Engineer: The target is antibiotic biosynthesis monooxygenase from Rhodobacterales, possibly one domain of it: MYARITPYKMKPGSKDAAMKIMDKLKDQIMALPGQHSFLNVLDDKAGSGYVVSTTELSETSPETAEKIKGLWANFASYIEGQPQAHSFEVLADWKR

The starting nanobody, numbered sequentially rather than by an antibody scheme, is: QVQLVESGGGVVQPGRSLRLSCAASGSVSSIVNMGWYRQAPGKQRELVASITSGIGLTNYADSVKGRFTISRDNSKNTMYLQMNSLKPEDTAVYYCYAVTLVSLGPDSFRFRHYWGQGTQVTVSS

Here is the predicted structure of the unmutated complex.
Amino acid sequence: MYARITPYKMKPGSKDAAMKIMDKLKDQIMALPGQHSFLNVLDDKAGSGYVVSTTELSETSPETAEKIKGLWANFASYIEGQPQAHSFEVLADWKR
Amino acid sequence: QVQLVESGGGVVQPGRSLRLSCAASGSVSSIVNMGWYRQAPGKQRELVASITSGIGLTNYADSVKGRFTISRDNSKNTMYLQMNSLKPEDTAVYYCYAVTLVSLGPDSFRFRHYWGQGTQVTVSS
Repeated sequence: MYARITPYKMKPGSKDAAMKIMDKLKDQIMALPGQHSFLNVLDDKAGSGYVVSTTELSETSPETAEKIKGLWANFASYIEGQPQAHSFEVLADWKR
Repeated sequence: QVQLVESGGGVVQPGRSLRLSCAASGSVSSIVNMGWYRQAPGKQRELVASITSGIGLTNYADSVKGRFTISRDNSKNTMYLQMNSLKPEDTAVYYCYAVTLVSLGPDSFRFRHYWGQGTQVTVSS
């Protein structure tokens, strides 16, 4: 199991708008090749967040990378800076 | 490079309607989002409405929700803002904007913003 983690900045106070967009994208996000779980966390006051996606695939294909950027494009009015994804191996994933 | 030209502004009485148009030209295939900002005298510029290129997702400021409708004609690369039930508080310069996605590699990107010159909307008796 692998994780793709993307730190991002968003205009402070954009939480409600972002959640409405997220609701419409759930099926596309969960249909990505190898997609296992998806977590998006935000400090709305600071405008700082992380997307944490877990996948069965050790690498993201160029095609999937372009699909992921297409999903981010829906947040274009709210996202600031240059989001950069980083890849990790999952060492533990404990749920109740 | 994207160029944006607004039209359709004017002076109207309260309760009337206007339709703004924004024609896009240049590198229009890279546009991922378009929308409208407005700026009233003495106030900060605010987002009015936006629409994405892909799934056509729309967002509106609370102050215009239910009265304004954003739409897009992809065949003409033109975006519209239908403004109904206009109020004196809607008086502002309305700016069309567009956003392009710039890939910085498989794992990174940024957005670029482009602006029109603005069109005046005045709502007064």

Analyst: All structures and binding outcomes here are computed predictions, not measurements.

Engineer: Take Gly105→Tyr in the binder's CDR3, where the glycine backbone hydrogen-bonds to target Lys69. Does this candidate retain, exceed or fall short of the starting design's predicted binding?

Analyst: It falls short, so glycine stays. The tyrosine finds no steady partner, and target Lys69 loses both that bond and its packing with binder Phe109. The loop may need a backbone shape that glycine adopts more easily.

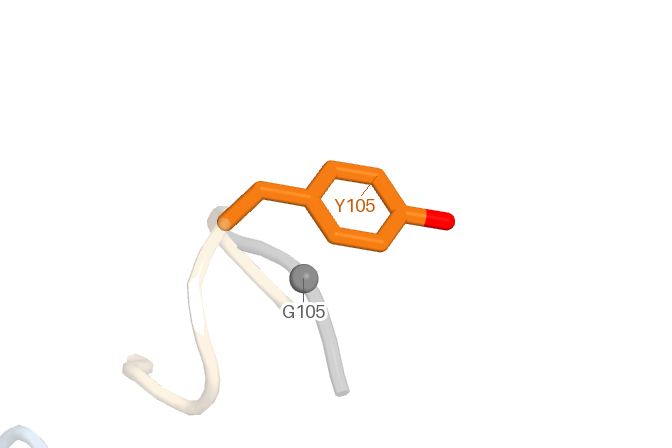
Binder Gly105→Tyr, with the old residue gray and the new orange; target residues, blue in close-ups, are too distant to appear here. Here and below, any dashes link polar atoms that lie close in one sampled model; only those that persist from model to model count as bonds in the text.

Engineer: Binder Ser53, in CDR2, has no steady target contact. Does Ser53→Ile improve recognition?

Analyst: Yes, predicted recognition improves, and the swap is kept. Isoleucine has no steady partner either, and binder Asn33 stops packing against target Ala76, so the contacts don't explain the gain.

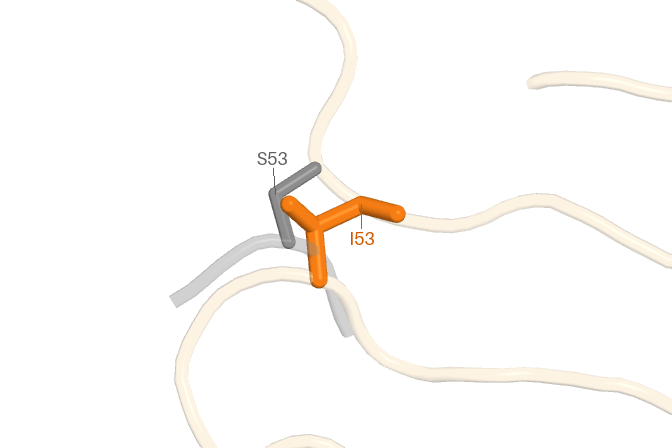
Binder Ser53→Ile, with no target residue near enough to draw.

Engineer: Binder Asn33 in CDR1 hydrogen-bonds to target Ser77, and Leu101 in CDR3 rests against target Ala73. Is a candidate with Asn33→Asp and Leu101→Val predicted to bind more strongly?

Analyst: No, it is predicted to bind far more weakly, and both swaps are dropped. The binder can't be placed reliably on the target. Burying a charge or shortening a hydrophobic side chain could be costly, but neither is isolated.

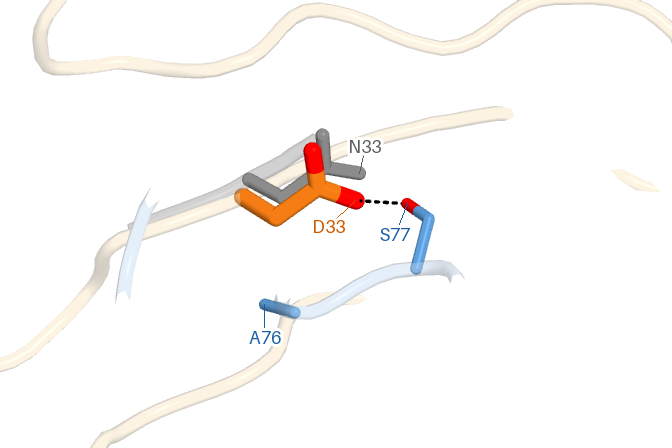
Binder Asn33→Asp beside target Ala76 and Ser77.

Engineer: Asp107 in CDR3 forms a salt bridge with target Arg4, and meets target Ala85 through packing and a backbone hydrogen bond. Tell me whether Asp107→Tyr affects binding.

Analyst: It seems to: predicted binding weakens, so aspartate stays. Tyrosine keeps the links to target Ala85 and reaches target Thr60, but the salt bridge is gone. Extra packing apparently cannot replace the charge pair.

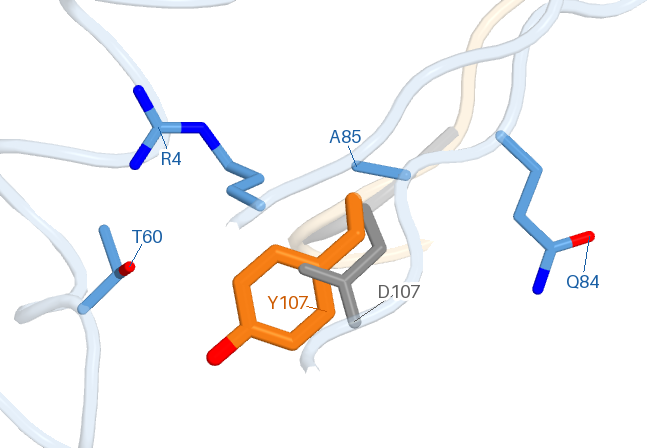
Binder Asp107→Tyr with target Arg4, Thr60, Gln84 and Ala85.

Engineer: Val99 in CDR3 sits against target Ala76. Would Val99→Ala help or hurt the interaction?

Analyst: It is predicted to help, and joins the best design so far. Alanine only grazes target Ala76, while binder Asn33 now packs there and moves its hydrogen bond from target Ser77 to the Ala73 backbone. Binder framework residue Leu47 also meets target Tyr78. Despite some packing lost elsewhere, the smaller side chain may let its neighbours settle better.

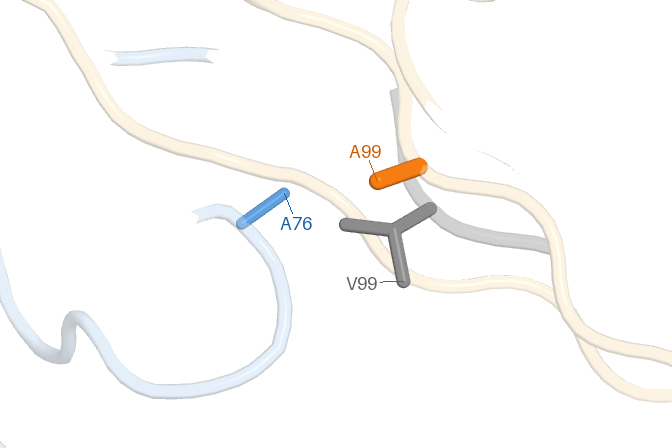
Binder Val99→Ala beside target Ala76.

Engineer: Phe111 in CDR3 nestles among target Trp72, Ala73, Ala76 and Ile79. Predict the effect of Phe111→Tyr on complex formation.

Analyst: Complex formation is predicted to be strongly disfavoured, so phenylalanine stays. Tyrosine hydrogen-bonds to the backbone of target Trp72 but loses the packing against Ala73. This largely nonpolar patch probably accommodates a hydroxyl poorly, with the new bond failing to repay the cost of shedding water.

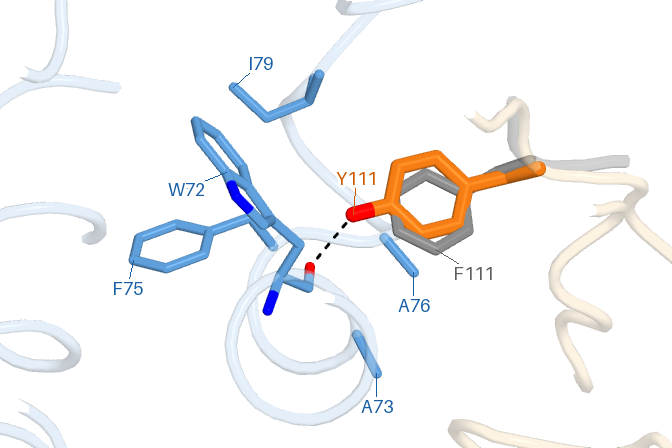
Binder Phe111→Tyr among target Trp72, Ala73, Phe75, Ala76 and Ile79.

Engineer: Phe109 in CDR3 lies against target Trp72 and Pro83, and pairs with the Pro83 backbone. Does Phe109→Val match, exceed or fall short of the best design so far?

Analyst: Its predicted binding falls far short, and it is discarded. Valine keeps the backbone bond and touches target Lys69 and Trp72, but no longer packs against Pro83, which also loses its bond to binder Ser108. Valine seems too small to span the gap from helix to loop.

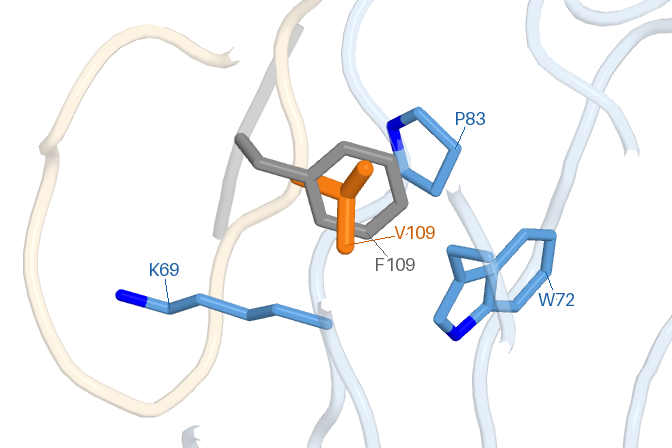
Binder Phe109→Val with target Lys69, Trp72 and Pro83.

Engineer: Now pair Phe109→Ile at that same site with Pro106→Ile, where the binder's proline only brushes target Arg4, Ala65 and Lys69. Does recognition improve?

Analyst: No, predicted recognition worsens sharply, and neither is kept. Binder Ile106 packs against target Thr60 and Ala65, and binder Ile109 against target Lys69, Trp72 and Pro83. Yet binder Ser108 loses its hold on target Pro83 and Gln84. As with valine, removing the aromatic ring may unsettle the loop, though losing proline's rigidity could also matter.

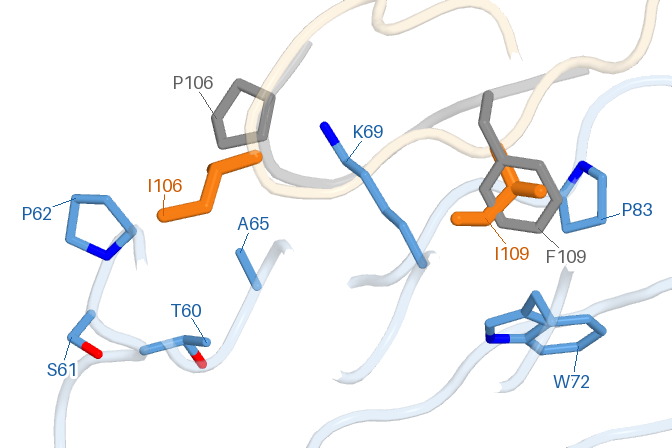
Binder Pro106→Ile and Phe109→Ile with target residues including Thr60, Ala65, Lys69, Trp72 and Pro83.

Engineer: Binder Asn33 bonds to the backbone of target Ala73 and touches Ala76, while Thr52 in CDR2 packs against and hydrogen-bonds to target Asn74. Is Asn33→Ser with Thr52→Ala predicted to bind more strongly?

Analyst: Yes, it appears to, and both swaps carry forward. Binder Ser33 hydrogen-bonds to target Ser77, and binder Ala52 still touches target Asn74. Binder Ser50 gains a bond to target Tyr78, and binder Ile55 meets target Ile21 and Lys24, although losses include binder Asp62's salt bridge to target Lys20. Smaller side chains may allow a closer fit, but the credit belongs to the pair.

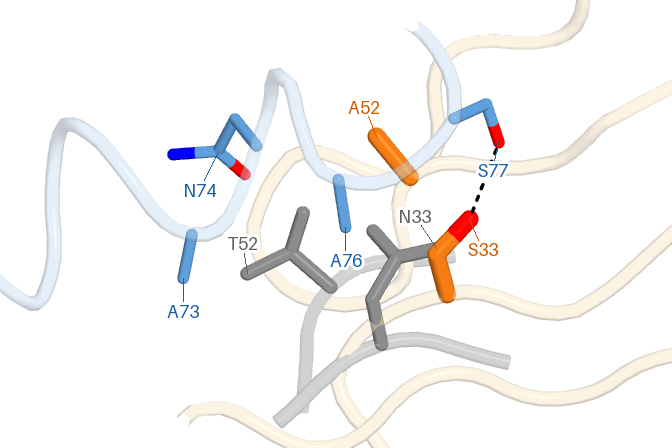
Binder Asn33→Ser and Thr52→Ala with target Ala73, Asn74, Ala76 and Ser77.

Engineer: Leu57 in CDR2 lies along target Lys20, Ile21 and Lys24, and Leu104 in CDR3 touches target Gln82. Would Leu57→Ile with Leu104→Trp help or hurt?

Analyst: They are predicted to hurt badly, so both leucines stay. Binder Ile57 keeps the same partners, but Trp104 has no steady one, and binder Asp107 and Ser108 lose their bonds to the target backbone. That suggests the bulky tryptophan disturbs CDR3, although the swaps aren't separated.

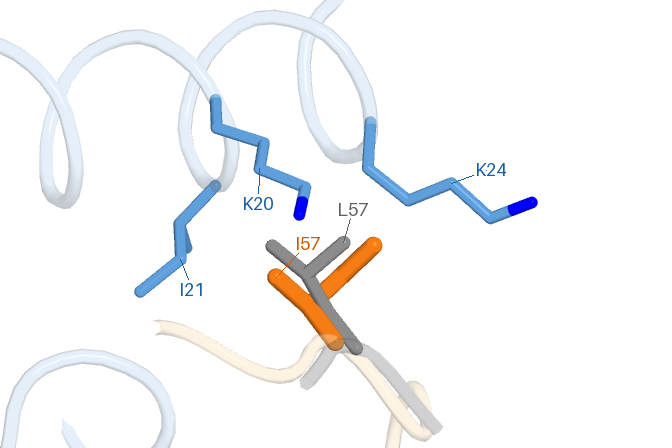
Binder Leu57→Ile against target Lys20, Ile21 and Lys24.

Engineer: Binder Ser33 bonds to target Ser77, and binder Ala52 touches target Asn74. Predict how Ser33→Thr with Ala52→Gly affects complex formation.

Analyst: It is predicted to be disfavoured, and the pair is dropped. Threonine bonds to the backbone of target Ala73 instead, and glycine hardly reaches target Asn74. The contacts recently gained by binder Ser50 and Ile55 disappear. Adding a methyl at one site and removing one at the other may shift how the binder sits.

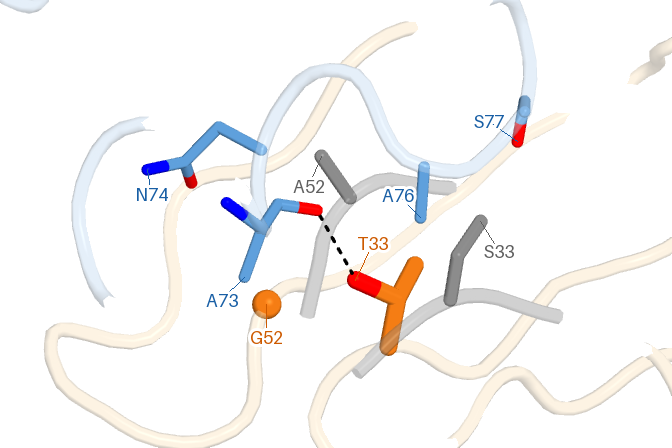
Binder Ser33→Thr and Ala52→Gly with target Ala73, Asn74, Ala76 and Ser77.

Engineer: Tell me whether Ser33→Ile alone, replacing that partner of target Ser77, affects binding.

Analyst: It seems to: modelled binding weakens greatly, so serine stays. Isoleucine's side chain cannot hydrogen-bond and instead packs against target Asn74, which binder Ala52 loses. Binder Tyr37 picks up target Ser77, but binder Ser50 releases target Tyr78. The site probably suits something small and polar.

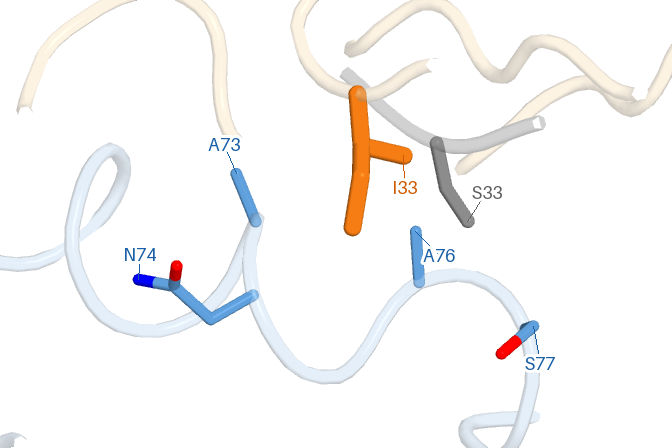
Binder Ser33→Ile with target Ala73, Asn74, Ala76 and Ser77.

Engineer: Arg112 in CDR3 makes no lasting target contact. Does Arg112→Tyr retain, exceed or fall short of the binding of the best design so far?

Analyst: It is predicted to fall short, so arginine stays. Tyrosine doesn't engage the target either, and binder Leu101 loses its packing against target Lys69. The effect may be indirect; the contacts explain little.

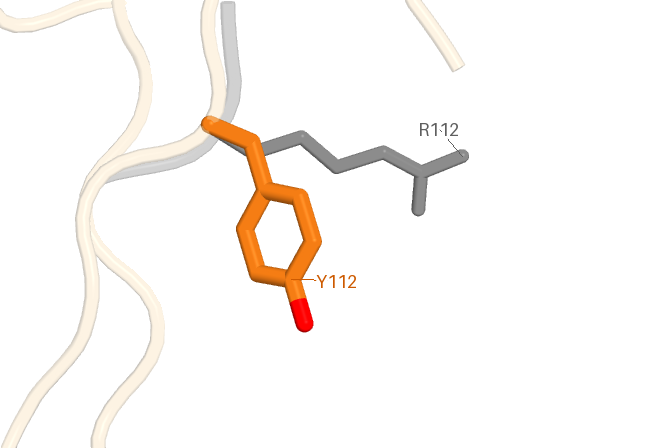
Binder Arg112→Tyr, with no target residue close enough to show.

Engineer: Binder Ser33 still bonds to target Ser77, and binder Phe111 now touches target Ala73, Phe75, Ala76 and Ile79. Does Ser33→Thr with Phe111→Tyr improve recognition?

Analyst: No, predicted recognition worsens, and neither carries forward. Threonine only skims the target, losing the serine's bond, while tyrosine keeps the ring's partners and again bonds to the backbone of target Trp72. Either the lost bond or the added hydroxyl could be responsible.

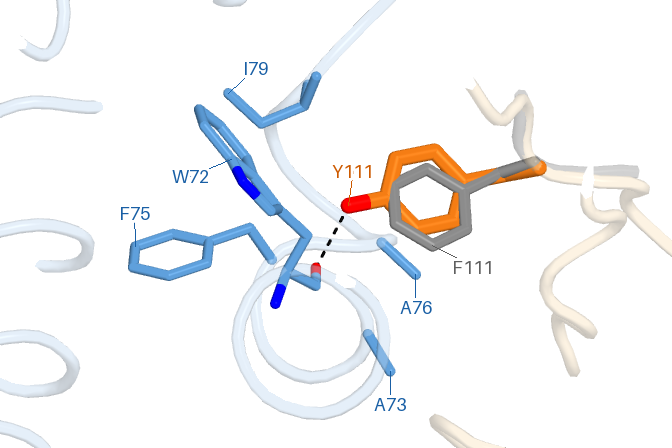
Binder Phe111→Tyr with target Trp72, Ala73, Phe75, Ala76 and Ile79.

Engineer: Gly54 in CDR2 grazes target Asn74, and Tyr97 in CDR3 hydrogen-bonds to target Ser77. Is Gly54→Ala with Tyr97→Ser predicted to bind more strongly?

Analyst: Yes, that is the prediction, making this the best design so far. Alanine still only grazes target Asn74, serine has no steady partner, and binder Ile55 loses target Ile21, so contacts don't account for the gain. A stiffer CDR2 or relief of crowding is possible, but neither swap is isolated.

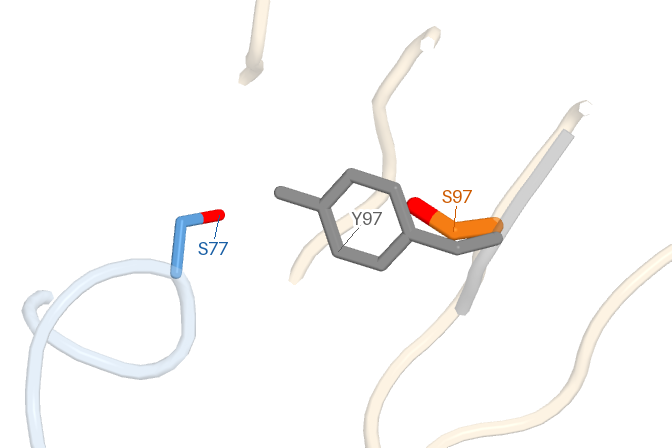
Binder Tyr97→Ser near target Ser77.

Engineer: Ser108 in CDR3 bonds to the backbone of target Pro83 and touches Gln84, while binder Phe111 rests against target Ala73, Phe75, Ala76 and Ile79. Tell me whether Ser108→Asp with Phe111→Tyr affects binding.

Analyst: It seems to: computed binding weakens, and both are dropped. Aspartate hydrogen-bonds to target Gln82 and Gln84, and tyrosine to the backbone of target Trp72. However, binder Asp107 and Phe109 lose their backbone pairing with target Ala85 and Pro83. The new side-chain bonds probably don't make up for that.

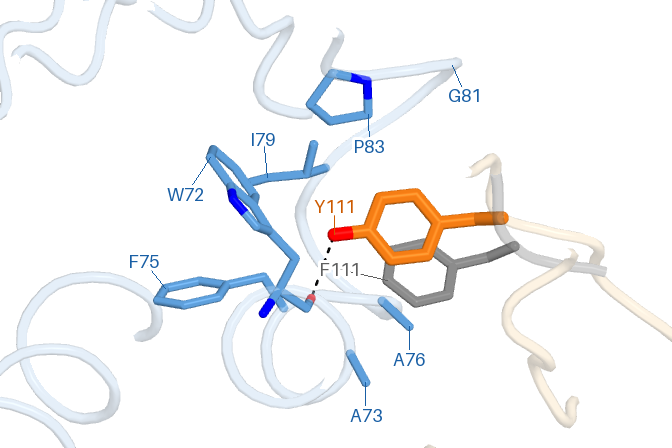
Binder Phe111→Tyr with target residues including Trp72, Phe75, Ala76, Ile79 and Pro83.

Engineer: Which design is best overall?

Analyst: The one carrying Asn33→Ser, Thr52→Ala, Ser53→Ile, Gly54→Ala, Tyr97→Ser and Val99→Ala. It is predicted to bind far better than the start, with a confidently modelled interface: QVQLVESGGGVVQPGRSLRLSCAASGSVSSIVSMGWYRQAPGKQRELVASIAIAIGLTNYADSVKGRFTISRDNSKNTMYLQMNSLKPEDTAVYYCSAATLVSLGPDSFRFRHYWGQGTQVTVSS

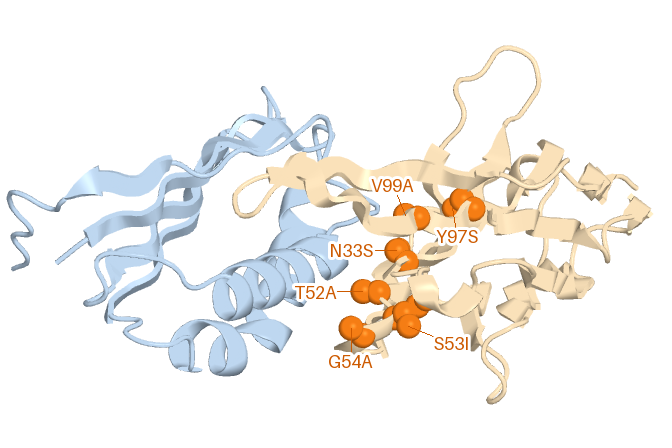
The final complex, with the target pale blue, the binder pale orange and the changed side chains as orange spheres.

Engineer: What does this target want from a binder?

Analyst: The predictions favour a CDR3 that pairs with the target backbone at Pro83 and Ala85 and offers Asp107 to target Arg4. They favour phenylalanine at binder positions 109 and 111, covering the target's helix and loop from Lys69 to Pro83, and glycine at binder position 105. In CDR2, hydrophobic Ile55 and Leu57 lie along the target helix around Lys24, while Ser50 bonds to target Tyr78.

Between these anchors, the predictions favour small binder residues: Ser33 facing target Ser77, Ala52 against target Asn74, and Ala99. They disfavour bulk at binder position 33, a hydroxyl on the ring at 111, a smaller aliphatic residue at 109, losing the charge at 107, and swaps that add contacts at the expense of CDR3's backbone pairing.